Edits to a minibinder against intraflagellar transport protein 122 homolog

Target, intraflagellar transport protein 122 homolog: MRAVKLWVDNVRDKDQNPQCIYDLAFHPEGKLLIVTAGSRVLVYDSSDGRVQQTLKGHRDLVYCLSYTRDGSRFASGGADKTVIIWDAESGEGVLKYTHNDSIQCLAYSPVSQLLLSCTSSDIG

Starting binder: GLENELKEVMKELNKFATFKIIEGEEKEELDESNRGKNVGILYISKKGYRAVMYHKGIRYEKAAKTLAEFIDHANFMLSVVKQHDAQ

All structures and outcomes here were predicted by computation, and none was measured.

Step 1 made three binder edits, R59->D, Y60->F and Q83->L, and the variant was predicted to bind far more loosely than the starting sequence. In the fourth strand, R59 had shared a backbone hydrogen bond with target T98, and Y60 had rested against target Y97. Q83, in the second helix, had touched target L114 and hydrogen bonded to the backbone of L115, which a leucine side chain cannot do. The variant could not be placed reliably, and no single edit could be blamed. The start remained the parent sequence.

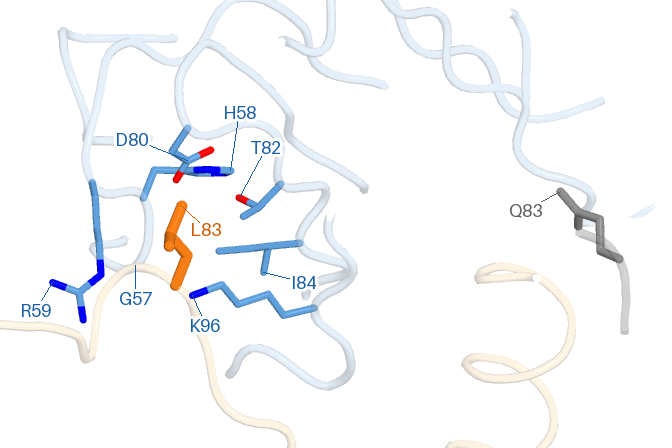
Q83->L overlaid on the parent's pose near target H58, R59, D80, T82, I84 and K96, with the old side chain gray, the new one orange and target residues blue. The close-ups each come from a single predicted structure, whose polar contacts are dashed; the text counts only contacts that most of the models share.

Step 2 computed K62->A against the parent sequence, and the predicted effect on binding was strongly negative. K62, in the fourth strand, had only grazed target V94 and L95, yet the alanine variant had no dependable binding position. Such faint contacts did not explain the loss. The edit was dropped.

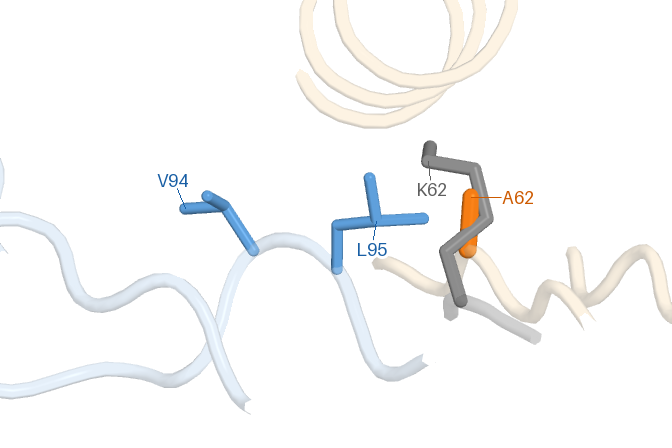
K62->A overlaid on the parent's pose, with target V94 and L95.

Carrying R35->L, R59->D and D72->K in step 3, the binder was modelled to bind far worse than the parent sequence. Loop residue R35 had hydrogen bonded to the backbone of target T98, the residue that R59 also paired with. D72, in the second helix, had formed a salt bridge with target R73, so lysine there may have turned attraction into repulsion. With the complex unresolved, the three effects could not be separated, and all were discarded.

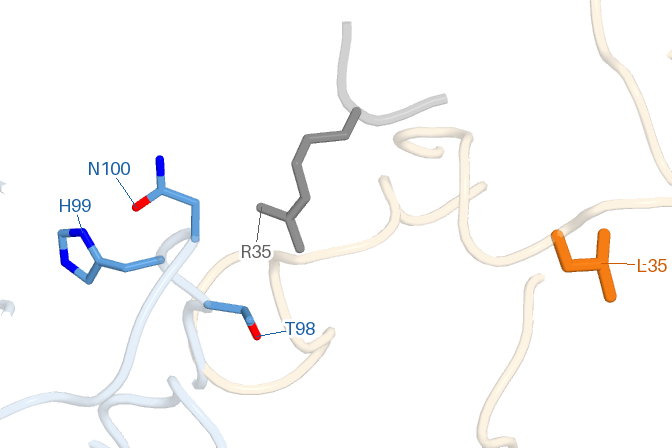
R35->L overlaid on the parent's pose, with target T98, H99 and N100.

With H55->F, I71->T and F76->V in step 4, predicted affinity stayed about where it was. Position 55, in the third strand, and position 71, in the second helix, made no consistent target contact before or after. F76, in the same helix, had spread across target R73, I85, V94 and L95, whereas valine reached only V94 and L95. This suggested that a smaller hydrophobic group could serve there, although the other edits might have masked a cost. The parent sequence was unchanged.

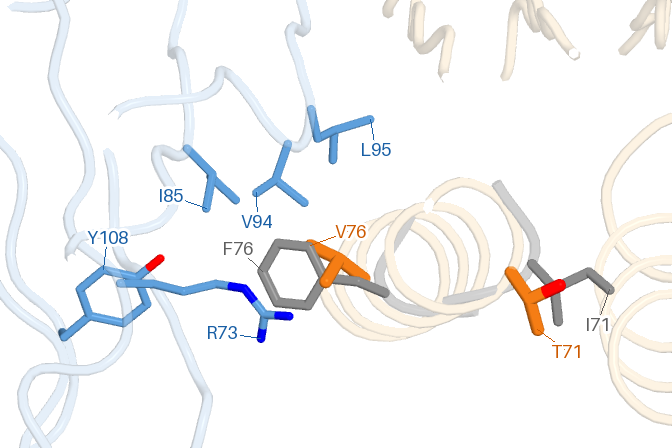
F76->V and I71->T, with target R73, I85, V94, L95 and Y108.

Step 5 introduced R35->H alone, and the binder was expected to engage the target far less readily. No reliable complex emerged. Histidine, like the leucine of step 3, is shorter than arginine and may have been unable to reach the backbone of target T98. R35 was retained.

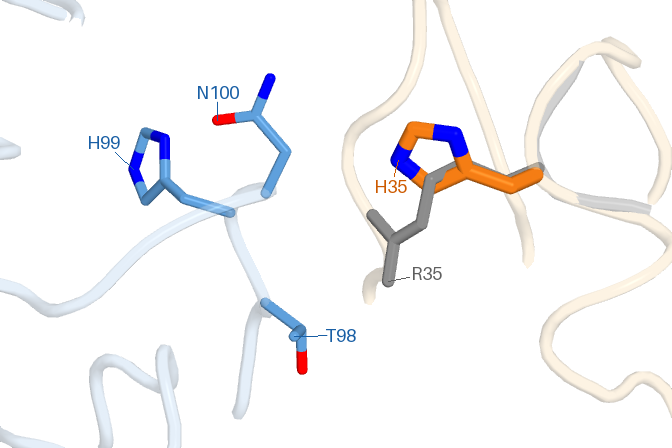
R35->H overlaid on the parent's pose, with target T98, H99 and N100.

The step 6 variant, R59->W, was predicted to be a far looser binder than the parent sequence, and its placement was uncertain. R59 had bonded to target T98 through its backbone, which tryptophan could in principle also do, so the contacts did not account for the result. Both tryptophan and the earlier aspartate removed a long, positive side chain that may have mattered indirectly. The edit was rejected.

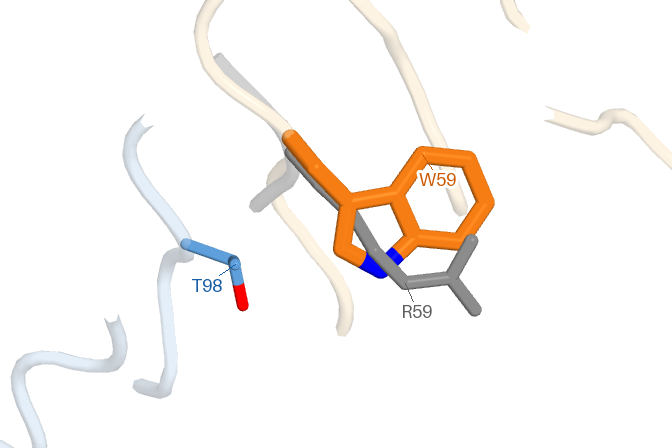
R59->W, with target T98.

Step 7 compared E61->G with the parent sequence, and the computed outcome was strongly negative for binding. E61, in the fourth strand, had both lain against target K96 and shared a backbone hydrogen bond with it. Glycine removes the side chain and makes a strand more flexible, which may explain why the variant found no settled position. E61 stayed.

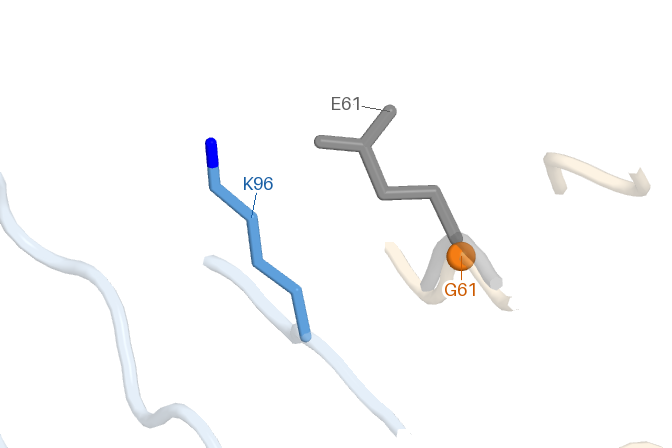
E61->G overlaid on the parent's pose, with target K96.

Carrying L13->F, E69->R and F76->V in step 8, the binder was predicted to bind better than the parent sequence. Position 13, in the first helix, had no lasting target contact with either side chain. E69, in the second helix, had also had none, but arginine there lay against target E92 and formed a salt bridge with it. V76 kept only target V94 from the four residues that phenylalanine had touched. Elsewhere, binder I58 gained contact with target H99, and binder H73 with target E92. The new charge pair was a plausible contributor, but this step did not isolate it. All three edits entered the parent sequence.

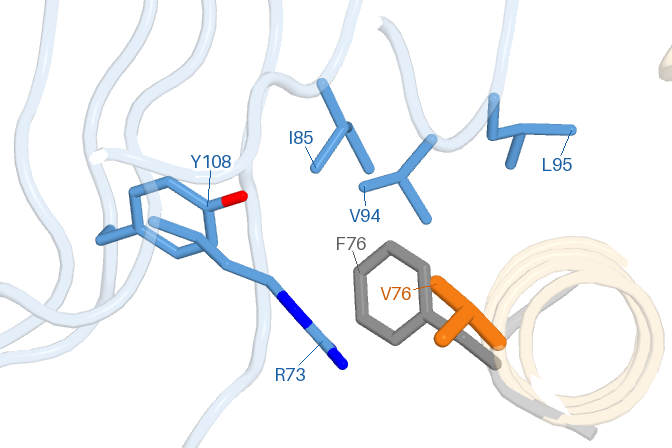
F76->V, with target R73, I85, V94, L95 and Y108.

With R69->E in step 9, a reversal of one of those edits, computed affinity fell sharply and the binder could no longer be placed with confidence. Glutamate could not keep the salt bridge and would have faced the like charge of target E92. The starting binder had tolerated E69, so the need for arginine appeared specific to this newer background. R69 was kept.

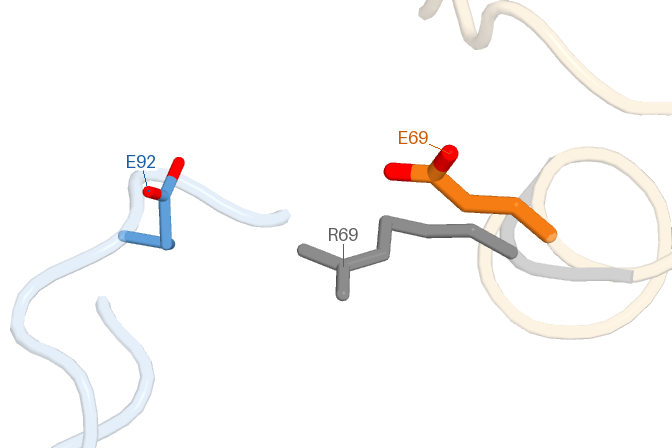
R69->E, with target E92.

Step 10 introduced M77->G, and the binder was modelled to bind far less readily, with no well-defined complex. M77, in the second helix, had nestled against target L95. Glycine offers no side chain to cover that leucine and also tends to destabilize helices, and either effect could have contributed. The edit was dropped.

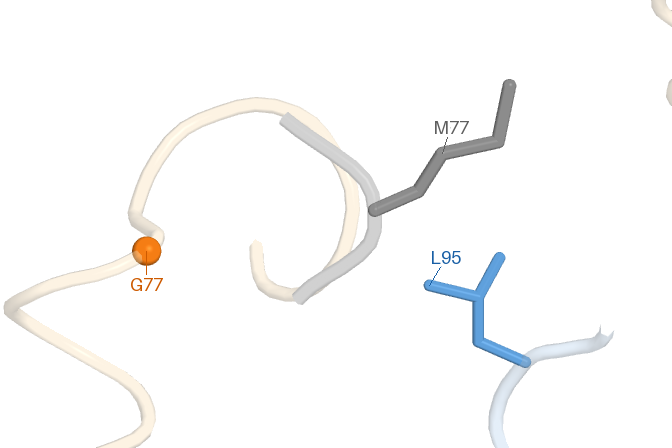
M77->G overlaid on the parent's pose, with target L95.

The step 11 variant, N14->K, was predicted to bind more tightly than the parent sequence. Position 14, in the first helix, made no consistent target contact as either residue, so the contacts did not explain the gain. Lysine suits a helix better than asparagine does, which made an effect on the binder's own fold one possibility. K14 joined the parent sequence.

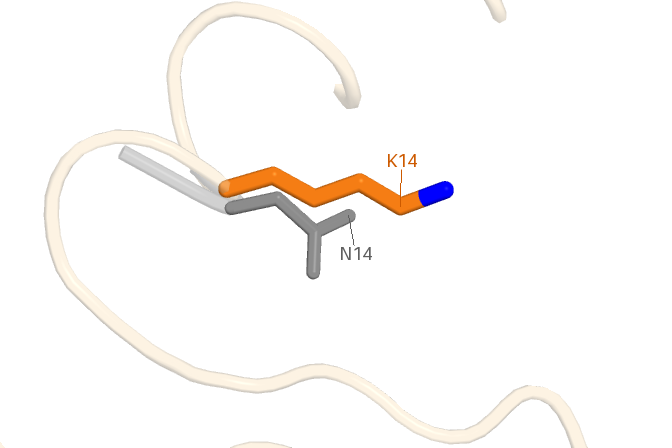
N14->K, with no target residue close enough to be drawn.

Step 12 computed H55->F on its own, and the result was strongly negative for predicted binding. H55, in the third strand, had no regular target contact to lose, yet the variant's position was unresolved. The same edit had been part of the neutral combination in step 4, so its effect seemed to depend on the surrounding sequence. H55 stayed.

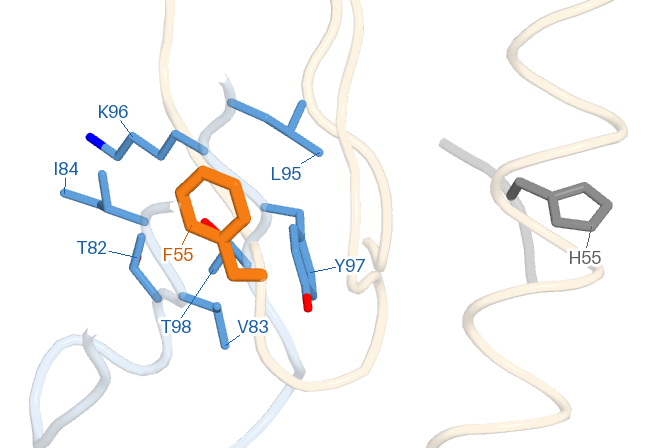
H55->F overlaid on the parent's pose, with target T82, V83, I84 and L95 to T98.

Carrying V76->A in step 13, the binder was expected to bind far worse than the parent sequence, and no trustworthy placement was found. V76 had sat against target V94. Phenylalanine and valine had both supported a complex, so alanine was probably too small to cover this hydrophobic spot. V76 was retained.

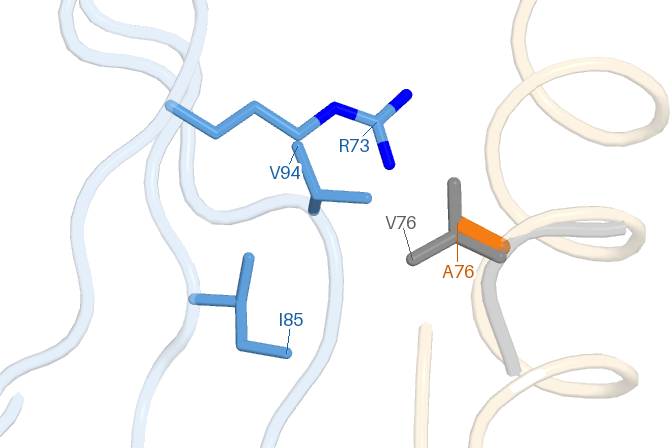
V76->A, with target R73, I85 and V94.

With G57->S, Y60->L and H84->F in step 14, predicted affinity dropped steeply. Loop residue G57 had only brushed target T98, while Y60 in the fourth strand and H84 in the second helix had both leaned on target Y97. Replacing both rings may have disturbed the fit around that tyrosine, but the variant gave no reliable complex and the edits could not be judged individually. None was carried forward.

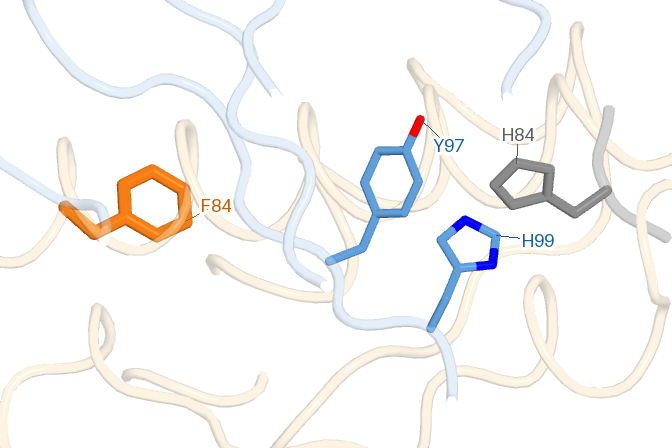
H84->F overlaid on the parent's pose, with target Y97 and H99.

Step 15 introduced G57->Y alone, and the binder was computed to engage the target far less readily, with its placement again uncertain. The slight contact of G57 with target T98 offered little explanation. Glycine permits backbone angles that are unfavorable for both tyrosine and serine, so the loop before the fourth strand may have needed it. G57 stayed.

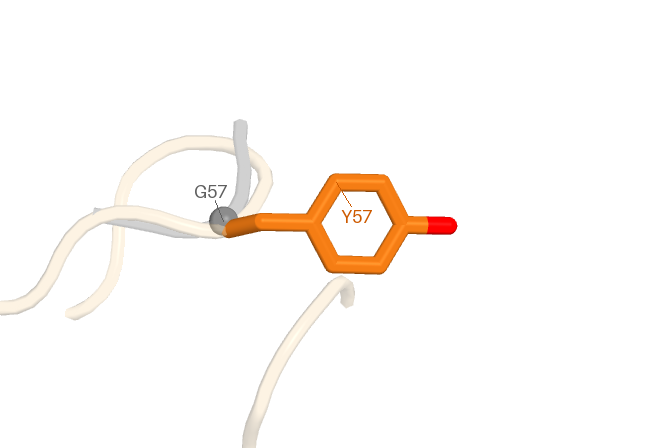
G57->Y overlaid on the parent's pose, with no target residue close enough to be drawn.

The step 16 variant, Q83->V, was predicted to be far looser than the parent sequence and had no dependable binding position. Q83 had touched target L114 and hydrogen bonded to the backbone of L115. Valine, like the leucine of step 1, lacks the side-chain amide, which suggested that a hydrophobic group could not stand in for this polar contact. The edit was rejected.

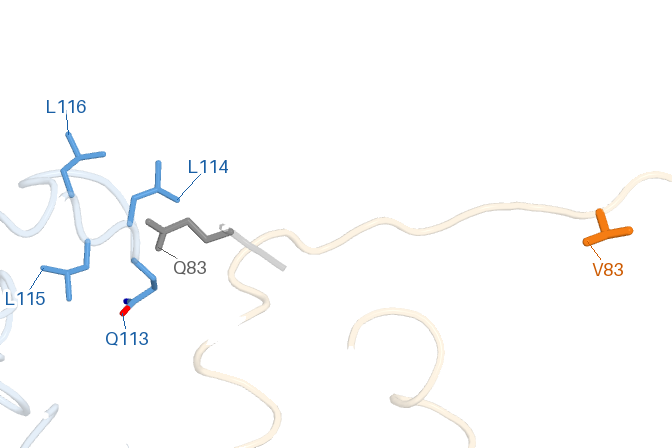
Q83->V overlaid on the parent's pose, with target Q113, L114, L115 and L116.

Step 17 computed K62->A against the current parent sequence, and the predicted effect on binding was strongly positive. Here K62 had hydrogen bonded to the backbone of target G93 and pressed against V94, whereas alanine only skimmed V94 and L95. Binder D72 regained its salt bridge with target R73, and binder V76 gained contact with target L95. Binder E61 stopped lying against target K96 and binder R69 against target E92, although their backbone bond and salt bridge, respectively, survived. Removing the lysine may have let the second helix settle more favorably. The same edit had been strongly unfavorable in step 2, so its benefit depended on the intervening edits. It was kept.

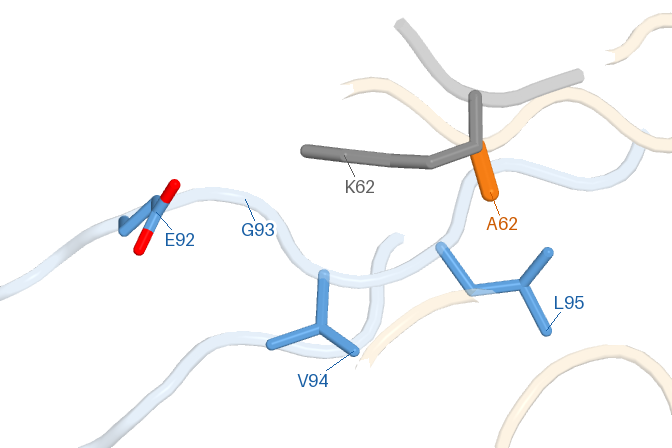
K62->A, with target E92, G93, V94 and L95.

This variant was the best overall, carrying L13->F, N14->K, K62->A, E69->R and F76->V. It was predicted to bind far better than the starting binder, with a confidently modelled interface.

Final binder: GLENELKEVMKEFKKFATFKIIEGEEKEELDESNRGKNVGILYISKKGYRAVMYHKGIRYEAAAKTLARFIDHANVMLSVVKQHDAQ

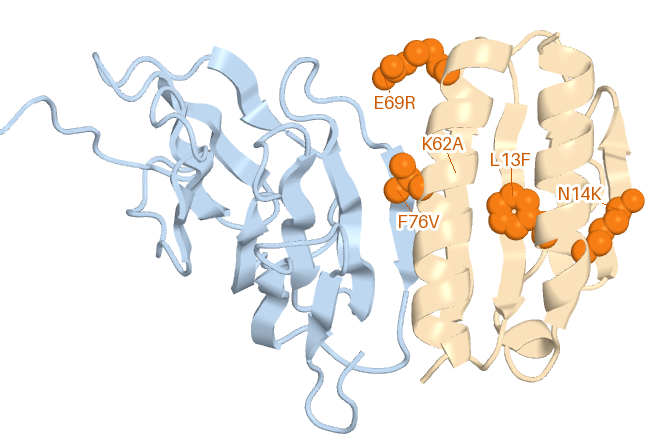
The whole final complex, with the target pale blue, the binder pale orange and side chains that differ from the start as orange spheres.

For this target, the predictions favored a binder that paired a strand with target K96 and T98 and laid a helix over target V94, L95 and Y97. In the strand, binder R59 and E61 supplied the backbone hydrogen bonds, while I58 and Y60 covered target Y97. In the helix, the favored side chains were hydrophobic at 76, 77 and 80, with valine large enough at 76, and flanked by H73 against target E92 and V94 and H84 against target Y97. Around that patch, the models favored positive R69 opposite target E92, negative D72 opposite target R73, and polar Q83 reaching the backbone of target L115.

The predictions disfavored glycine at binder positions 61 and 77, alanine at 76, a hydrophobic replacement for Q83, a return to glutamate at 69, and the replacements tried for R35, G57 and R59. They favored lysine at 14 despite its lack of target contact, and alanine at 62 only in the later background, so an edit's value had to be judged within the sequence that carried it.